# A minibinder on the helices of SlyA

A methionine sits on a helix of SlyA, its flexible, greasy side chain right next to a negatively charged aspartate. That pairing is our landmark on this bacterial transcriptional regulator, which we approach with a 68-residue minibinder. Every structure and outcome here is computed, and none has been measured in an experiment.

The target sequence is: MQRSQQEEYIIRCFSLLANEIAIQGDLILPDITYRQWFLLAIIAKMPAKETHVQAIADMAGSSRQNVKKMLEALEVKGYVRMQPSSQDKRALSVKLTTKAKRYLNEQAASIAQWTQSLFANYNDEEVRQLLFLLVKLMDEIT

The starting binder is: MRRSDKEKIEELKREFLELAEEYERGPSEELKRRARRVIKKLFFRFLINGPDEDILDKMFAFLNKIQN

Predicted starting complex, target first:
Amino acid sequence: MQRSQQEEYIIRCFSLLANEIAIQGDLILPDITYRQWFLLAIIAKMPAKETHVQAIADMAGSSRQNVKKMLEALEVKGYVRMQPSSQDKRALSVKLTTKAKRYLNEQAASIAQWTQSLFANYNDEEVRQLLFLLVKLMDEIT
Amino acid sequence: MRRSDKEKIEELKREFLELAEEYERGPSEELKRRARRVIKKLFFRFLINGPDEDILDKMFAFLNKIQN
Repeated sequence: MQRSQQEEYIIRCFSLLANEIAIQGDLILPDITYRQWFLLAIIAKMPAKETHVQAIADMAGSSRQNVKKMLEALEVKGYVRMQPSSQDKRALSVKLTTKAKRYLNEQAASIAQWTQSLFANYNDEEVRQLLFLLVKLMDEIT
Repeated sequence: MRRSDKEKIEELKREFLELAEEYERGPSEELKRRARRVIKKLFFRFLINGPDEDILDKMFAFLNKIQN
């Protein structure tokens, strides 16, 4: 296989892998989808003070429109609270609820076990090298 | 964390702080875009290596300031 074909296949694999991971995550996670859980996990890693939809979108690597739609769904289920920002009333401020923090804590072990299972046939060096190469690629395309 | 990873994080921190200072002296869309890219690279590394709370606060204060 030529280098250019390998590069094209690698790019396509990211979409296929992301979809398969989301399908499997959906089977493990109660109440919300894998992509909704991922968004909560990103928000949980941001500073505890006021967080805005655009900043969440930037960190999650998704559009403001997509992130806002997911946050609205999560708000209906009681995982986030959205309100106008105290600094800019045109901006929406987002906070995790106690329900979301509890959910993330309760699911942490099952997510960790599932993640470990995805790499069960990899040795330590393979995992380290894969992480290194992914970080390198992320730097190039960001 | 490998030595080269620590060096890269410190390089990115310096770059962010310099861009933020430059933005304060003369706001521009180019400086916003450059700062956003550096912040994304830092945040991705903090997901892997755990956060540096001081720079994390500065990054998000900057993002909140420049949102439009």

Our landmark is the target's Met59, beside Asp58. The binder's second helix lies across them, reaching the target's Ile42 and Lys45 in one direction and Val135, Met138, Asp139 and Thr142 in another. Its third helix meets the target's Met46, Pro47, His52 and Ala55.

Each design makes one or two replacements in the parent sequence, meaning the best binder so far, and is compared with it. Replacements are always in the binder.

## The rim around Asp139 and Pro47

We begin with Arg45→Ile, in the second helix, and the modelled interaction gets much weaker. The arginine forms a salt bridge with the target's Asp139, while the short, uncharged isoleucine finds no lasting partner. The binder's Lys8 and Lys41 now pair with that aspartate, but apparently cannot make up for the arginine. We keep the parent sequence.

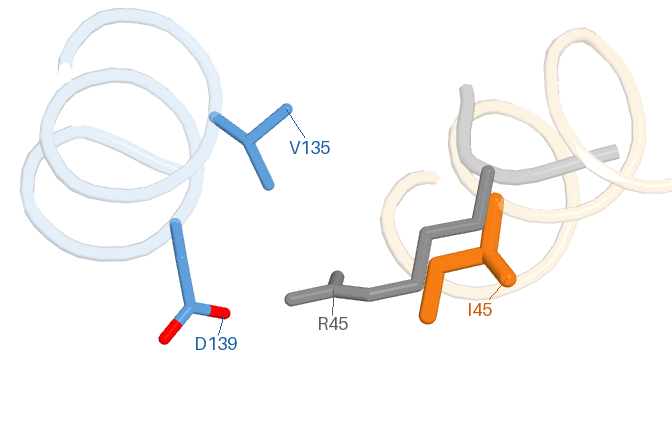
Arg45→Ile near the target's Val135 and Asp139, with the old side chain in gray, the new one in orange and target residues in blue. These views use one predicted model apiece and draw its polar contacts as dashes; the text goes by what most predictions agree on, which may be fewer bonds.

With Asp57→Glu, in the third helix, predicted affinity is essentially unchanged. The aspartate only grazes the target's Pro47. Glutamate carries the same charge one carbon farther out and also brushes the target's Lys49, but such glancing contact seems to count for little. We leave it aside.

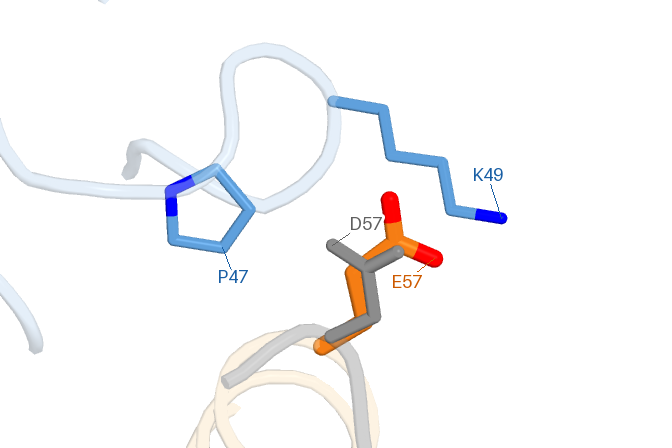
Asp57→Glu beside the target's Pro47 and Lys49.

Lys6→Arg + Lys41→Arg comes out level with the parent sequence by the score. Position 6, in the first helix, stays clear of the target. At position 41, lysine rests against the target's Asp139 and Thr142, whereas arginine hydrogen-bonds to both backbones and to the threonine side chain. Meanwhile the binder's Lys40 loses touch with Thr142. The new bonds bring no net gain, and neither replacement is kept.

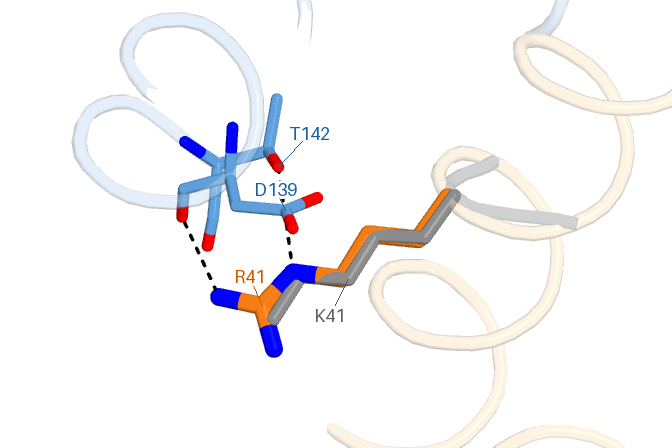
Lys41→Arg with the target's Asp139 and Thr142.

Lys41→Ala gives a poorer predicted binder, so lysine stays. Alanine's methyl group reaches neither Asp139 nor Thr142 on the target, and the binder's Lys40 again lets go of Thr142. Since arginine is tolerated here, we can infer that a long, positive side chain suits this acidic end of the target.

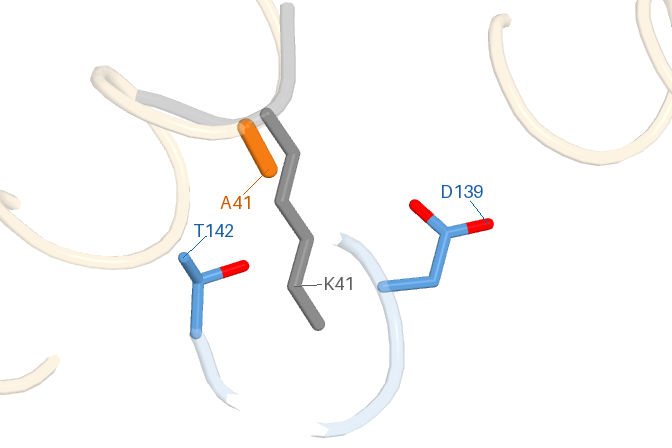
Lys41→Ala, shown with target residues Asp139 and Thr142.

## The surface from Ile42 to Met59

For Arg37→Thr + Asn64→Phe, the modelled interface holds steady. Threonine touches the target's Thr142 just as arginine does. In the third helix, phenylalanine keeps the asparagine's contact with the target's His52 and extends to Gln87. Covering more of this polar edge brings no evident benefit, and the pair is dropped.

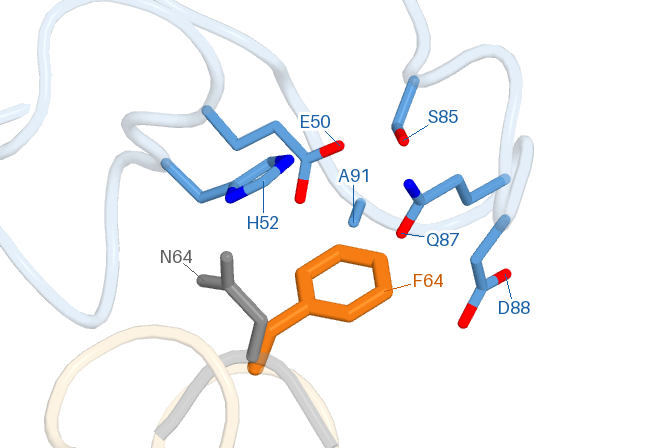
Asn64→Phe among target residues including His52, Gln87 and Asp88.

Next comes Phe43→Ile, and predicted affinity is far lower. From the middle of the second helix, the phenylalanine ring spans the target's Ile42, Lys45, Met46 and Met59. Isoleucine reaches only Asp58 and Met59. Its binder neighbors suffer too: Ile39 loses Met59, and Leu47 loses Ile42 and Lys45. Being hydrophobic is evidently not enough; the broad ring probably seats this whole stretch of helix. Phenylalanine stays.

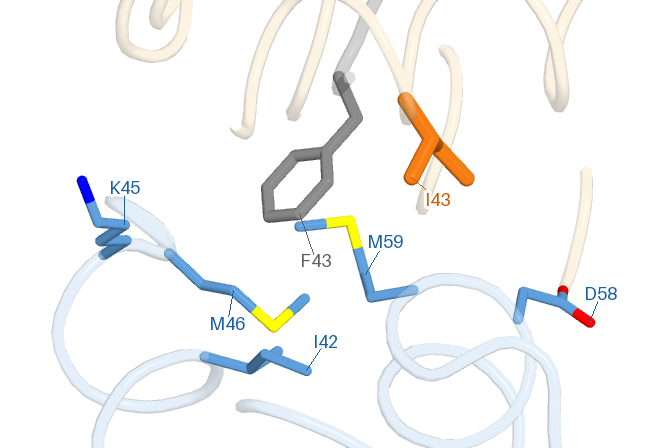
Phe43→Ile with the target's Ile42, Lys45, Met46, Asp58 and Met59.

Arg45→Gln + Leu56→Ala is inferior by the score and is discarded. Neutral glutamine gives up the salt bridge to the target's Asp139 and merely skims Val135, although the binder's Lys8 again pairs with the aspartate. Alanine still touches the target's Pro47, as leucine does, and several hydrophobic contacts nearby rearrange. The lost arginine is a plausible cause, given the isoleucine result, but the smaller residue at 56 may contribute.

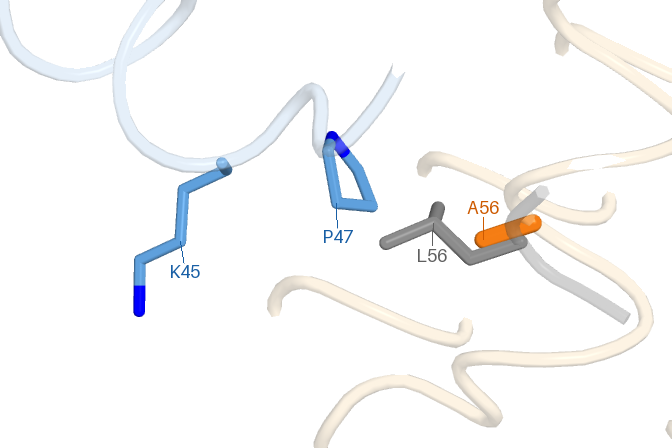
Leu56→Ala near the target's Lys45 and Pro47.

With Arg36→Lys + Gln67→Asn, the modelled interface improves. Lysine preserves the arginine's salt bridge to the target's Asp58. Near the end of the third helix, glutamine hydrogen-bonds to the target's His52, while the shorter asparagine lies against Gln54 and hydrogen-bonds to Asp58. The binder's Leu63 also meets Ala55, and its Asn68 bonds to Asp88, though Leu47 slips off Ile42.

The binder's tail may simply sit more snugly, but we cannot divide the credit between the two replacements. Both enter the parent sequence.

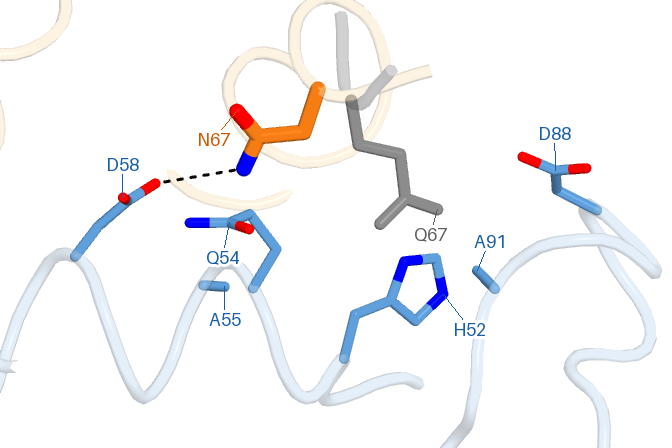
Gln67→Asn surrounded by target residues including His52, Gln54 and Asp58.

Leu47→Met makes no real difference to predicted affinity. At the end of the second helix, leucine leans on the target's Lys45, and methionine leans on Ile42 instead. The binder's Asn68 also loses its hydrogen bond to Asp88. Either hydrophobic side chain seems able to cover this edge, and we retain leucine.

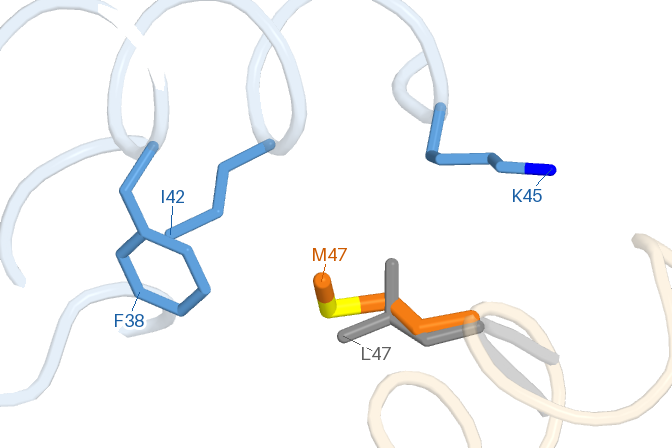
Leu47→Met beside the target's Phe38, Ile42 and Lys45.

## The binder's ends and scaffold

Arg2→Ser + Ile55→Phe is about as good a predicted binder as the parent sequence. Serine removes a positive charge from near the target's Arg128 and makes no contact itself. Neither residue at loop position 55 engages the target. Elsewhere, the binder's Phe44 loses Val135 and its Leu56 loses Pro47. Those losses might offset any relief from charge repulsion, or none of these changes may matter much. We keep neither replacement.

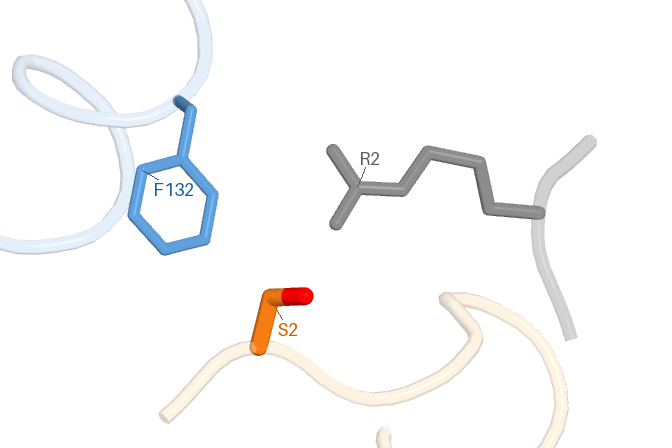
Arg2→Ser near the target's Phe132, with the old binder laid onto the new pose.

Under Asn67→His + Asn68→Ala, the modelled interface deteriorates sharply, and the pair is rejected. Histidine keeps both the contact with the target's Gln54 and the hydrogen bond to Asp58. At the final position, alanine gives up the asparagine's hold on the target's Asp88 and bonds to Arg90 through its backbone. The ring may fit awkwardly, or the terminal amide may be missed, but these modest contact changes do not account for so large a drop.

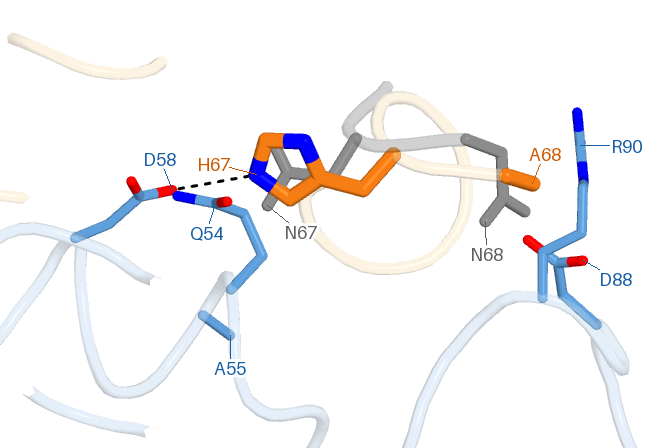
Asn67→His + Asn68→Ala with the target's Gln54, Asp58, Asp88 and Arg90.

Phe16→Ile makes the modelled interaction stronger and joins the parent sequence. Position 16 is in the first helix, and neither side chain has a persistent contact with the target. The binder's Asn64 even loses a hydrogen bond to the backbone of Glu50, and its Asn68 no longer rests on Asp88. The contacts do not explain the gain; perhaps isoleucine adjusts how the binder's own helices fit together.

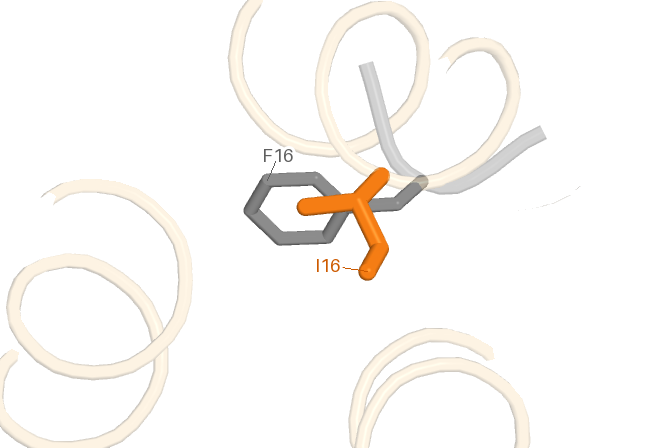
Phe16→Ile, with no target residue close enough to be drawn.

For Phe44→Val + Asn68→Trp, predicted affinity is lower. The second-helix phenylalanine covers the target's Val135 and Met138, whereas the smaller valine only just reaches Met138. Asn68, which in this parent sequence hydrogen-bonds to the target's Arg90, gives way to a large ring lying against Asp88. Losing either the hydrophobic cover or the polar link could be responsible, and neither replacement goes forward.

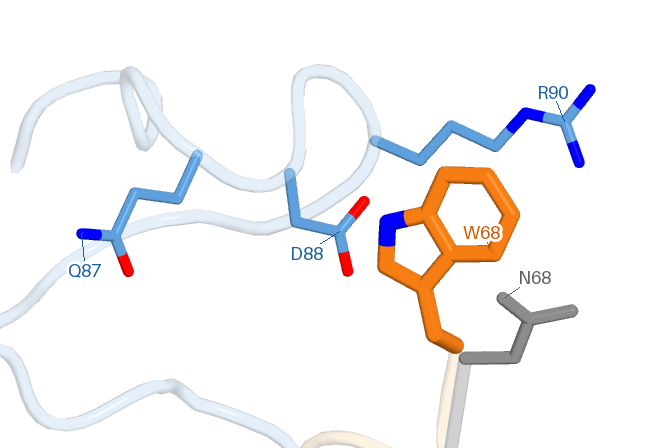
Asn68→Trp beside the target's Gln87, Asp88 and Arg90.

## Charged side chains around Thr142 and Asp58

Arg37→Lys leaves the modelled interaction where it is, so arginine remains. Both side chains rest against the target's Thr142, as threonine does in the earlier design. This second-helix position appears undemanding about both length and charge.

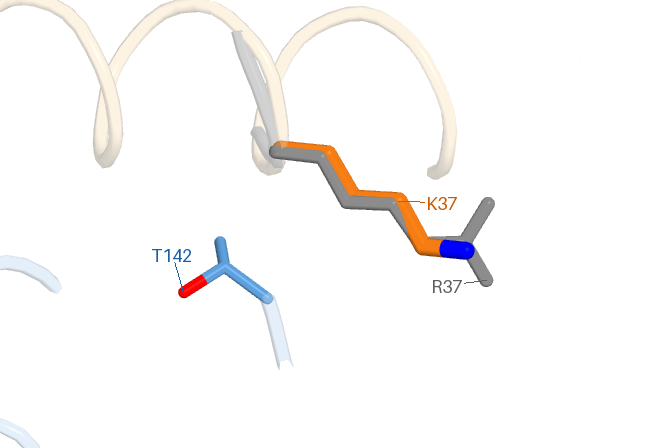
Arg37→Lys next to the target's Thr142.

Ala61→Arg is neither superior nor inferior by the score. This third-helix position makes no sustained contact with the target, even with arginine's reach, although the binder's Phe44 drifts off Val135. The added charge presumably faces solvent, and we do not adopt it.

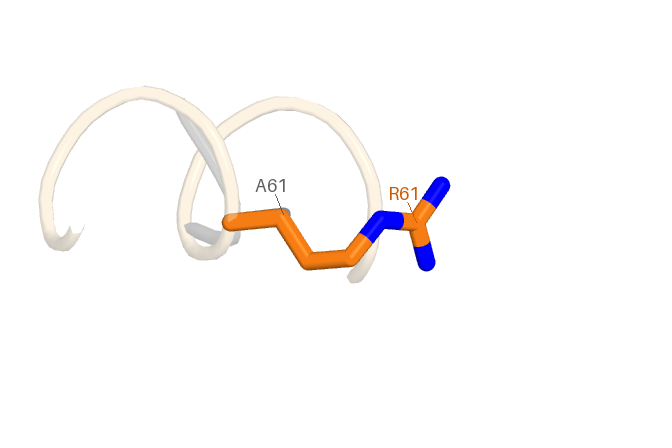
Ala61→Arg, with no target residue within drawing distance.

With Lys41→His + Arg45→Ser, the modelled interaction gets weaker. Histidine still touches the target's Asp139 but loses the lysine's contact with Thr142, and serine cannot replace the salt bridge to Asp139. Two long, positive side chains become shorter and largely neutral beside an acid. This fits the earlier losses at both positions, though we cannot say which weighs more here. The parent sequence stands.

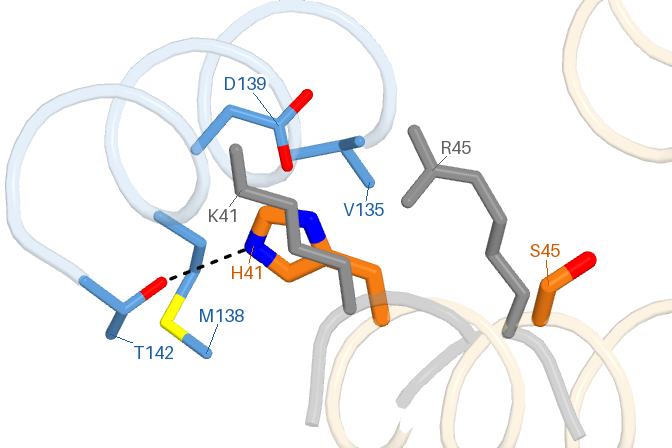
Lys41→His + Arg45→Ser with the target's Val135, Met138, Asp139 and Thr142.

Lys41→Arg + Asn67→Tyr is a much poorer predicted binder and is not kept. Arginine again hydrogen-bonds to the target's Thr142 and the backbone of Asp139, while the binder's Lys40 loses Thr142. Tyrosine spreads over the target's Gln54, Ala55 and Asp58 and keeps the hydrogen bond to Asp58, but the binder's Lys36 loses its salt bridge to that aspartate. Because Arg41 is tolerated in an earlier parent sequence, suspicion falls on the tyrosine, whose ring may crowd out that salt bridge.

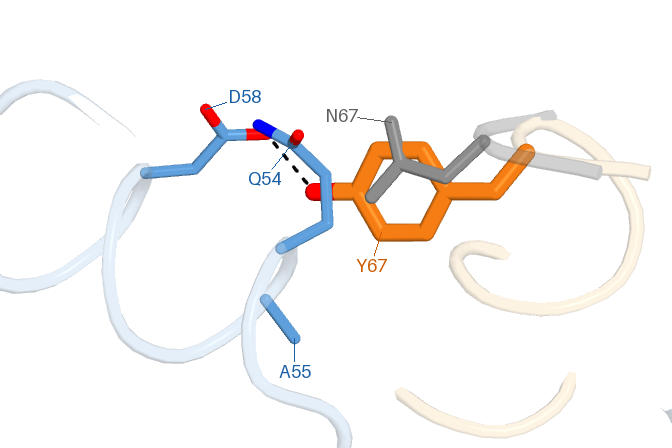
Asn67→Tyr against the target's Gln54, Ala55 and Asp58.

## The interface as a whole

The best design carries Phe16→Ile + Arg36→Lys + Gln67→Asn. It is a far better predicted binder than the starting design, and its interface is modelled with confidence.

Its sequence is: MRRSDKEKIEELKREILELAEEYERGPSEELKRRAKRVIKKLFFRFLINGPDEDILDKMFAFLNKINN

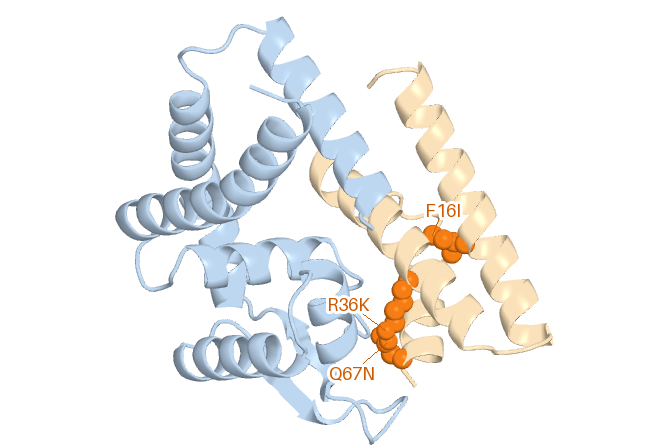
The final complex, with the target in pale blue, the binder in pale orange and the side chains that differ from the start as orange spheres.

So what does SlyA want from a binder? At the center, the predictions favor a broad aromatic ring at binder position 43, spanning the target's Ile42, Lys45, Met46 and Met59. The binder's Ile39, Leu47 and Phe60 surround it in the model, although 39 and 60 are never varied. Phe44 over the target's Val135 and Met138 also looks worth keeping, on evidence from a paired replacement.

Around that center, they favor long, positive side chains: arginine at binder position 45 for the target's Asp139, lysine at 41 for Asp139 and Thr142, and a salt bridge from 36 to Asp58. At the binder's tail they favor small amides, with Asn67 bonding to Asp58 and Asn68 to Arg90, though neither is tested alone. Away from the interface, they prefer isoleucine to phenylalanine at 16, while positions 37, 57 and 61 tolerate the alternatives tried.

The predictions argue against shrinking the central phenylalanines, removing the positive charges beside Asp139, and probably putting a ring at 67. Extra contacts at the rim do not in themselves raise predicted affinity. What the models favor is a well-filled hydrophobic center, bordered by charges that reach the target's two aspartates, Asp58 and Asp139.